Scientist: The target is a bacterial metallopeptidase family protein: MARADFQEILRQALDDLPELFRQALENVAVVVEDWPPDWLLDELEIPPDETLYGFYHGVPLPERSVSLTGNLPDKISIYRGPLVEDFPDPVELRRQIRVTLLHEIGHYFGMDEEDLGRIGYE

The starting minibinder is: GSVKFTKQDMRFIIKIKAIMGKQAGKNEEDVLEEIKEELIKVLKEAGEVDEEEAKEIVEDIEKEIEEEIKEVYEELLNQ

Co-folded model of the target and the binder:
């Protein structure tokens, strides 16, 4: 899948989000990368037969102080390679990108993997 | 296919609004009302229900909303 086609599906997935979540992303850059870097997979202890679809980089909202507000870049990385590999059908890809986005938005709000698992955004 | 608004999405909104409300120093009762209003709005935006139906759905889960708010407020107090 060409990068431009992936970008369009990502845009569609972003438009699918309720307004509350789109407003949360006004302060967070959503960036497409081809693959998660090896250092990140190692740091997260991701096994070789698993992968990473997205990652939130930044200080979660509940951990922010007034002095940090607006001074740190926040970023959600969306990894095109693993997503396209695992979800080649555009309909399923759009759904998985939505789940991935919501998962990383959850981290922005301070949720951990247990919280996101209970909600069902894995 | 189309993307459906799910029970998972509602639970997510409830938790996010509770976290935001606590961060803003709002009491739990005010947050409850804000969550109810937001859920009604989002259910109507999904296009599957009208306002009266959305209100009934939210009323049916109001106890669950209250429990989630309480959990968030107690959890953050220990930090």
């Amino acid at each position: 899948m060409a990068r431009a086609d992936f970008q369009e599906i990502l845009r569609q997935a972003l438009d699918d989000l309720p307004e509350l979540f789109r407003q949360a992303l006004e302060n967070v850059a959503v960036v497409v990368e081809d693959w998660p870097p090896d250092w990140l997979l190692d740091e997260l202890e991701i096994p070789p037969d698993e992968t990473l679809y997205g990652f939130y980089h930044g200080v979660p909202l509940p951990e922010r102080s007034v002095s940090l507000t607006g001074n740190l870049p926040d970023k959600i990385s969306i990894y095109r390679g693993p997503l396209v590999e695992d979800f080649p059908d555009p309909v399923e890809l759009r759904r998985q990108i939505r789940v991935t986005l919501l998962h990383e938005i959850g981290h922005y709000f301070g949720m951990d993997e247990e919280d996101l698992g209970r909600i069902g955004y894995e | 296919g189309s993307v459906k608004f799910t029970k998972q999405d509602m639970r997510f909104i409830i938790k996010i609004k509770a976290i935001m409300g606590k961060q803003a120093g709002k009491n739990e009762e005010d947050v409850l009302e804000e969550i109810k209003e937001e859920l009604i709005k989002v259910l109507k935006e999904a296009g599957e229900v009208d306002e009266e139906e959305a209100k009934e759905i939210v009323e049916d889960i109001e106890k669950e909303i209250e429990e989630e708010i309480k959990e968030v407020y107690e959890e953050l107090l220990n930090q």

All structures and binding effects here are predictions from modelled interfaces, not measurements.

The first mutation is Lys4Ile, at a binder loop residue with no lasting target contact. What does it do to predicted affinity?

Colleague: It raises it, and this mutant becomes the reference. Ile4 rests against target Asp16 and Arg98, with backbone hydrogen bonds to both, while binder Val3 gains target Leu17 and Pro18 and leaves Arg98. A beta-branched side chain may favor the extended backbone this pairing needs.

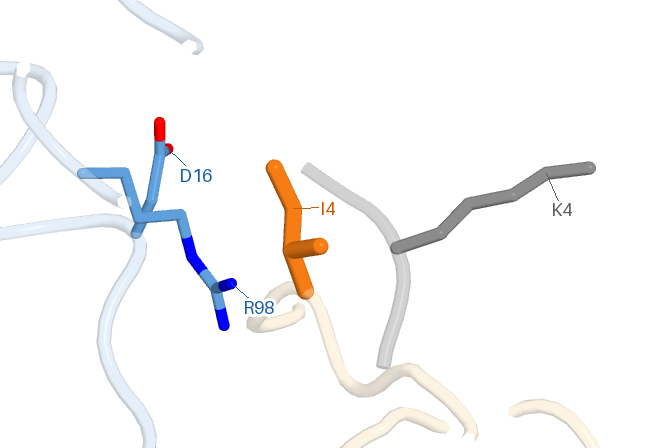
Lys4Ile, with the old side chain in gray, the new in orange, and target Asp16 and Arg98 in blue. Dashes in these pictures mark polar contacts in a single prediction; the discussion ignores those that don't recur across predictions.

Scientist: Gln8, in the binder's first helix, touches target Ile119 and Tyr121, with a backbone hydrogen bond to the latter. Is Gln8Leu predicted to be enhancing, neutral or detrimental?

Colleague: Strongly detrimental. No reliable bound arrangement emerges, so new contacts are unknown. The site may need a polar side chain.

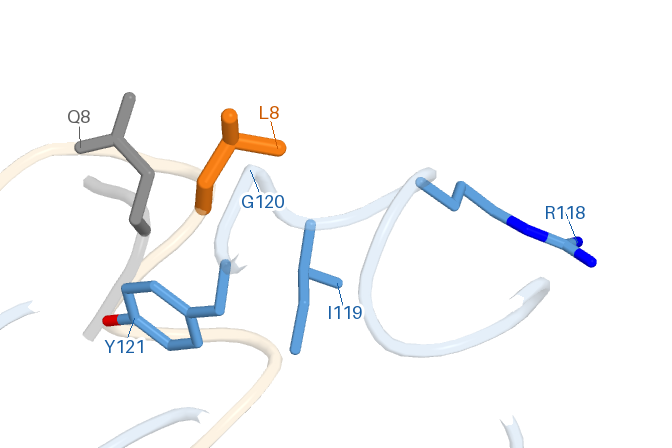
Gln8Leu beside target Arg118, Ile119, Gly120 and Tyr121.

Scientist: Suppose Gln8Val replaces that same glutamine beside target Ile119 and Tyr121. Would we expect a poorer binder?

Colleague: Yes, a much poorer one, again without a dependable pose. Valine is also nonpolar, and its beta branching may further weaken the helix.

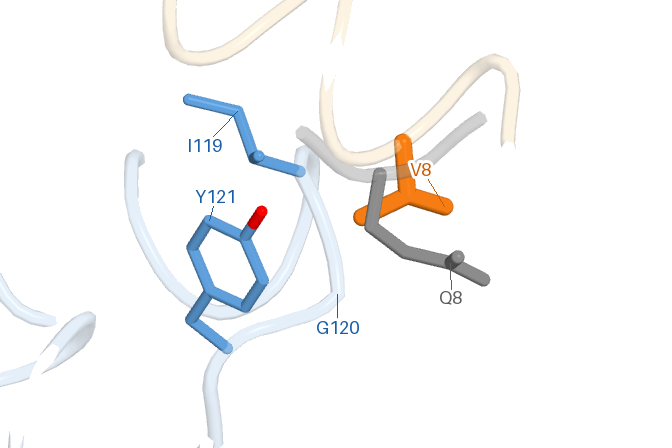
Gln8Val beside target Ile119, Gly120 and Tyr121.

Scientist: The reference's Ile4 lies against target Asp16 and Arg98. What does Ile4Phe do to modelled affinity?

Colleague: It lowers it. Phe4 keeps target Arg98 but loses Asp16, backbone pairing included, and binder Val3 leaves target Leu17 and Pro18. The bulky ring probably shifts the loop, so Ile4 stays.

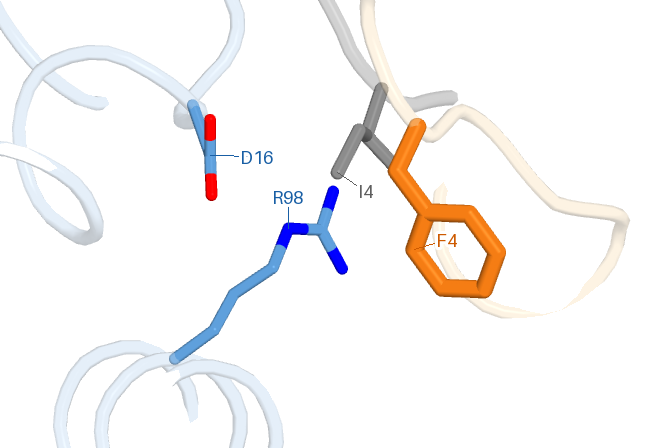
Ile4Phe beside target Asp16 and Arg98.

Scientist: Binder Phe12, in the first helix, nestles among target Phe21, Leu102, Ile105, Gly106, Met111, Ile119 and Tyr121. Binder Val72, in the third, has no persistent contact. How do the predictions classify Phe12Leu with Val72Ala?

Colleague: Detrimental. Leu12 no longer reaches target Ile105, Gly106 or Ile119, and Ala72 stays off the interface. An underfilled pocket is plausible, though Val72Ala could contribute through the binder's fold.

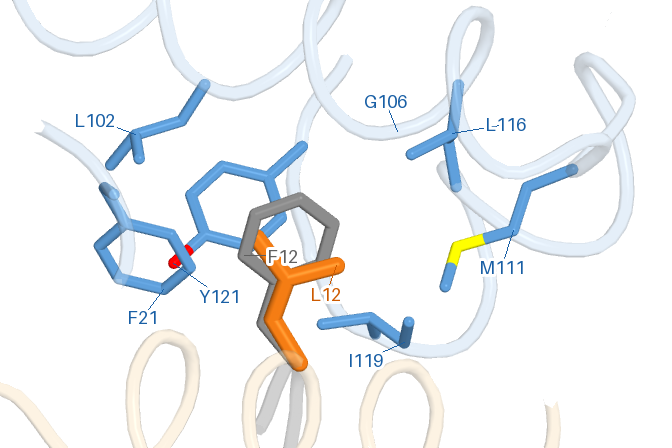
Phe12Leu among target residues including Phe21, Leu102, Met111 and Tyr121.

Scientist: Suppose Phe12Tyr alone is present in that pocket. Would predicted binding be poorer?

Colleague: Yes, far poorer, with no trustworthy placement on the target. Tyrosine adds only a hydroxyl, which is probably costly to bury in a snug, largely nonpolar space.

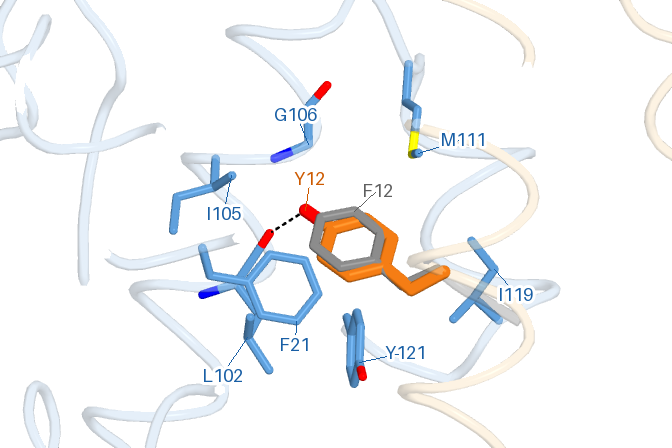
Phe12Tyr among target residues including Phe21, Leu102, Ile105 and Met111.

Scientist: Further along the first helix, binder Ile16 touches target Phe21 and Phe109, and binder Gln23 touches target Pro62. What do Ile16Leu and Gln23Leu together do to computed affinity?

Colleague: They lower it. Leu23 adds target Leu61, but Leu16 loses target Phe21. Binder Met20 also leaves target Leu61, and binder Gln8 loses its hydrogen bond. Isoleucine's shape may fit better at 16, although either mutation could be responsible.

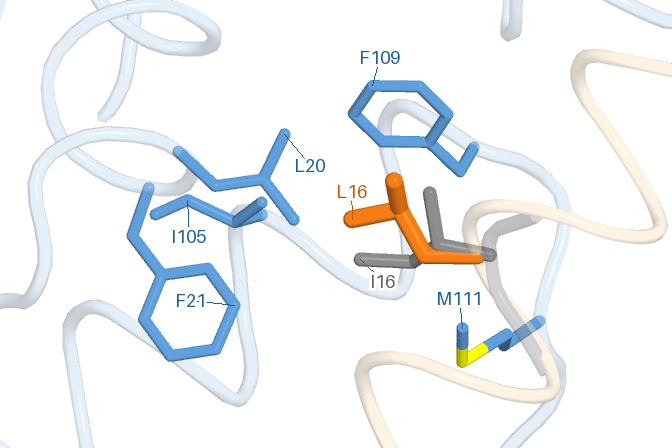
Ile16Leu near target Leu20, Phe21, Ile105, Phe109 and Met111.

Scientist: Binder Asp9, also in the first helix, forms a salt bridge with target Arg98, hydrogen-bonds to Tyr121 and touches Phe21. Is Asp9Glu, with Gln23Leu again beside target Pro62, predicted to be enhancing, neutral or detrimental?

Colleague: Severely detrimental, and the complex cannot be modelled with confidence. Glutamate keeps the charge, but its extra length may upset the polar network. That is tentative, since neither mutation appears alone.

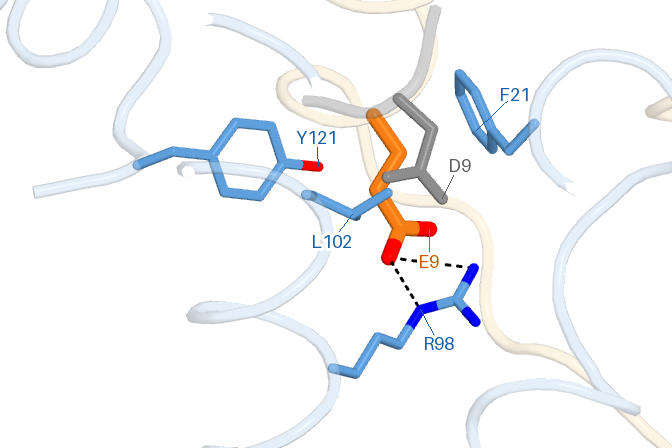
Asp9Glu near target Phe21, Arg98, Leu102 and Tyr121.

Scientist: Suppose Gln8Glu, Phe12Met, Gln23His and Glu75Lys come together. In the reference, Gln8 meets target Ile119 and Tyr121, Phe12 fills the pocket, Gln23 meets target Pro62, and third-helix Glu75 has no steady partner. Would we expect a poorer binder?

Colleague: No, a better one, and it becomes the reference. Lys75 forms salt bridges with target Asp112 and Asp115, despite nearby Arg118. Glu8 adds target Gly120, Met12 keeps the pocket contacts except Ile105, and His23 retains Pro62. Binder Lys41 also pairs with target Glu19. Better charge matching may help, but no single mutation can take the credit.

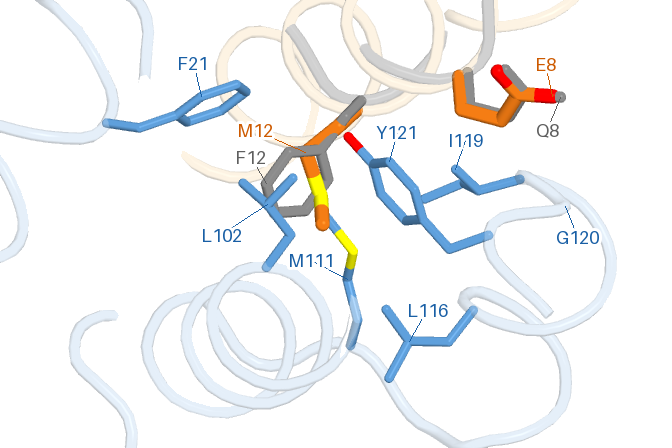
Phe12Met and Gln8Glu near target residues including Phe21, Met111, Ile119, Gly120 and Tyr121.

Scientist: Binder loop residues Phe5 and Thr6 graze target Arg98, plus Pro18 and Tyr121 respectively. First-helix Arg11 hydrogen-bonds to the backbone of target Ile119, and second-helix Lys41 pairs with target Glu19. What do Phe5Tyr, Thr6Ile, Arg11Gln and Lys41Arg do to predicted affinity?

Colleague: They lower it sharply. Tyr5 leans on target Arg95 and Arg98, but Ile6 and Arg41 have no stable contacts, and Gln11 touches target Ile119 without the hydrogen bond. Binder Ile4 loses its backbone pairing with target Asp16. These losses probably outweigh the added packing.

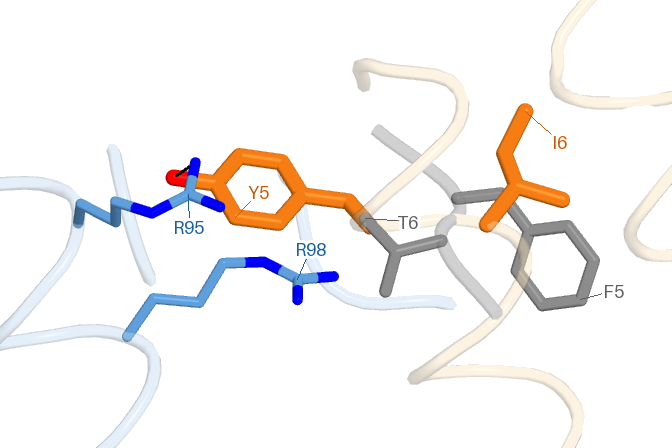
Phe5Tyr and Thr6Ile near target Arg95 and Arg98.

Scientist: Binder Ile16 now touches target Phe21, Phe109 and Met111, while binder Ile19, a turn along, touches target Pro62 and Met111. How would you classify the modelled effect of Ile16Asn with Ile19Phe?

Colleague: Highly detrimental, leaving no convincing bound structure. Asparagine puts a polar amide against a hydrophobic patch, and phenylalanine may crowd its neighbors. Either could explain it.

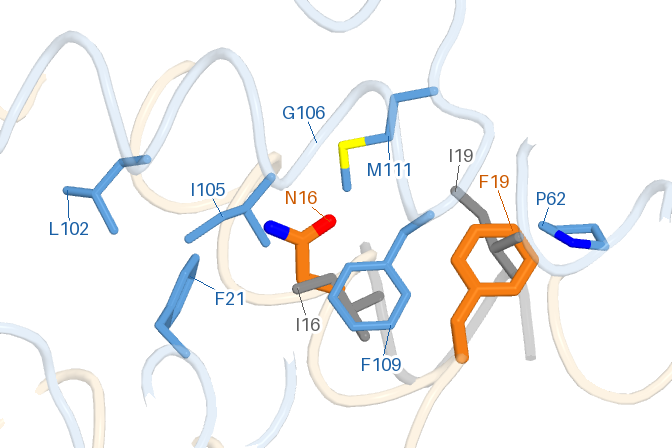
Ile16Asn and Ile19Phe near target residues including Phe21, Pro62, Phe109 and Met111.

Scientist: Suppose Lys75Ile replaces the binder lysine that pairs with target Asp112 and Asp115. Would predicted binding be poorer?

Colleague: Yes, poorer. Ile75 finds no lasting partner. This mutant isolates position 75, supporting the idea that its positive charge helps at the acidic patch.

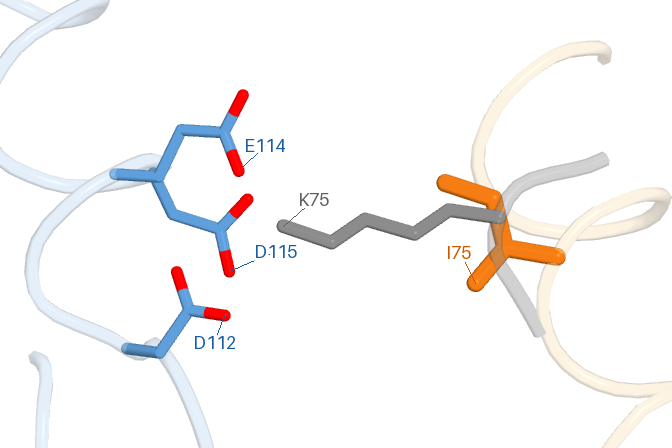
Lys75Ile near target Asp112, Glu114 and Asp115.

Scientist: Binder Lys15, in the first helix, touches target Met111 and pairs with Asp115, but lies near the target's positive Arg118. Binder Lys63, in the third, has no regular contact. What do Lys15Met and Lys63Pro do to computed affinity?

Colleague: They raise it, and both enter the reference. Met15 lies against target Met111, Asp115 and Ile119, though some first-helix packing elsewhere is lost. Nonpolar contact and relief from repulsion may outweigh the missing salt bridge. Pro63 has no contact to explain a benefit, and proline usually strains helices.

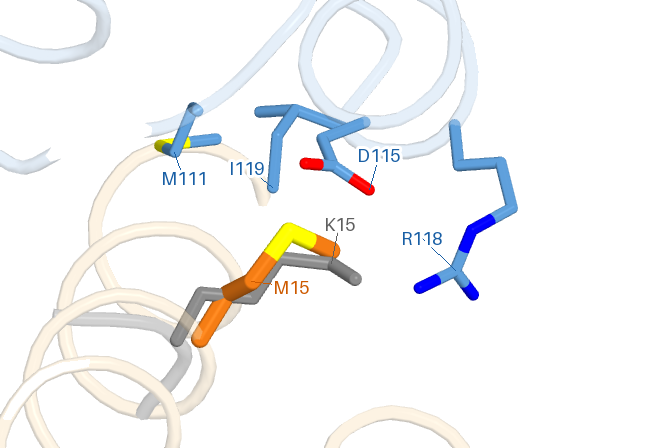
Lys15Met beside target Met111, Asp115, Arg118 and Ile119.

Scientist: Val42, in the binder's second helix, rests on target Pro18. Is Val42His predicted to be enhancing, neutral or detrimental?

Colleague: Neutral, so Val42 stays. His42 keeps target Pro18 and adds Leu20, hydrogen-bonding to its backbone. Other contacts come and go, with binder Val3 losing target Leu17, so the changes may cancel.

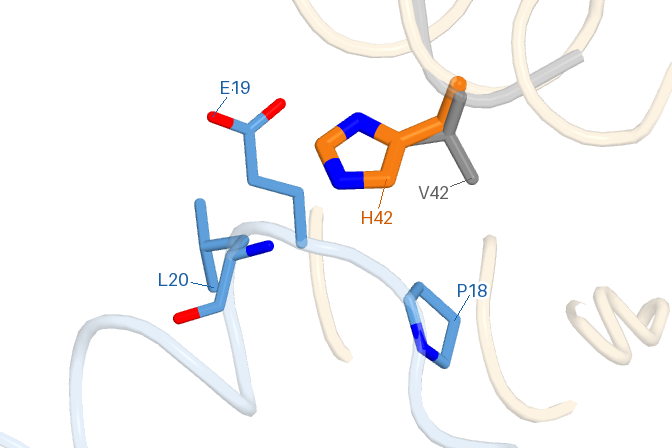
Val42His beside target Pro18, Glu19 and Leu20.

Scientist: Suppose Ile13Tyr replaces the binder's first-helix isoleucine against target Phe21. Would we expect a poorer binder?

Colleague: Yes, a poorer one. Tyr13 meets target Leu20 instead, while binder Ile19, Glu38 and Val42 lose target Met111, Leu20 and Pro18 respectively. The larger ring may wedge the surfaces apart.

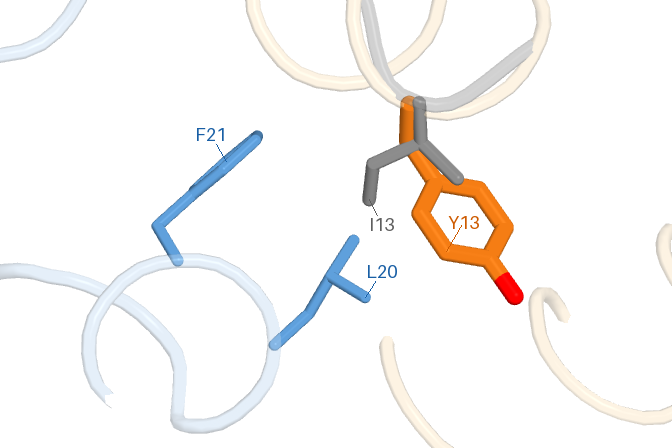
Ile13Tyr beside target Leu20 and Phe21.

Scientist: Leu77, in the binder's third helix, makes no sustained target contact. What does Leu77Ala do to predicted affinity?

Colleague: Nothing meaningful. Ala77 is also off the interface, which probably explains it, and the reference keeps Leu77.

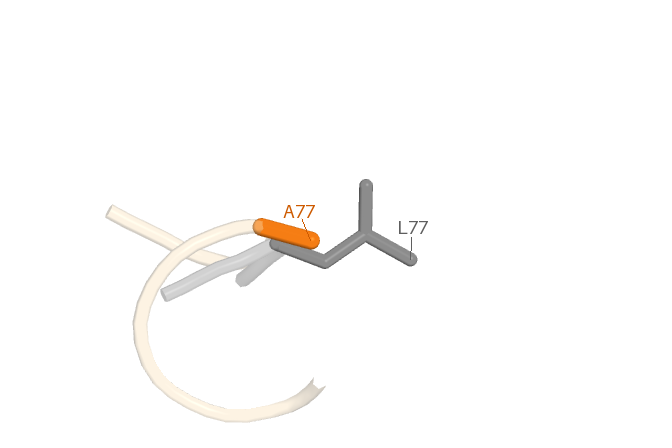
Leu77Ala, with no target residue close enough to be drawn.

Scientist: Which design is best overall?

Colleague: The one carrying Lys4Ile, Gln8Glu, Phe12Met, Lys15Met, Gln23His, Lys63Pro and Glu75Lys. Its interface is confidently modelled, and it is predicted to bind far better than the start: GSVIFTKEDMRMIIMIKAIMGKHAGKNEEDVLEEIKEELIKVLKEAGEVDEEEAKEIVEDIEPEIEEEIKEVYEKLLNQ

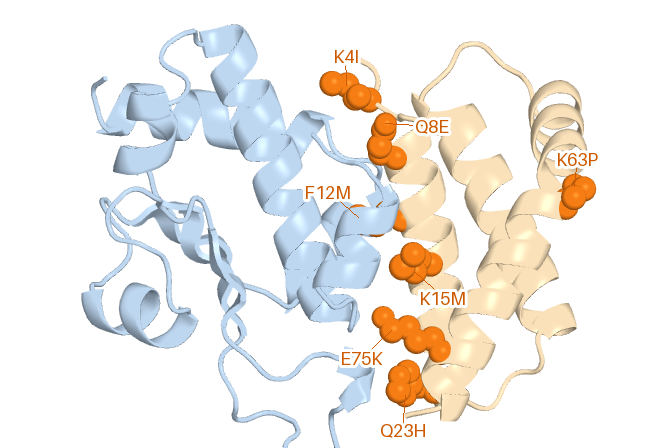
The final complex, with the target pale blue, the binder pale orange and side chains that differ from the start as orange spheres.

Scientist: What does this target want from a binder?

Colleague: The predictions favor a nonpolar helix face against target Phe21, Leu102, Phe109, Met111 and Ile119, with methionine or phenylalanine at binder position 12, isoleucine at 13 and 16, and methionine at 15. Around it, they favor binder Ile4 pairing with the backbone of target Asp16, glutamine or glutamate at 8, and binder Asp9 holding target Arg98 and Tyr121. They also favor binder Arg11 reaching the backbone of target Ile119, and binder Lys75 facing target Asp112, Glu114 and Asp115.

Single mutations argue against phenylalanine at binder position 4, leucine or valine at 8, tyrosine at 12 or 13, and losing the charge at 75. Combined mutants caution, less conclusively, against a longer acid at 9, leucine at 12 or 16, and a polar residue at 16.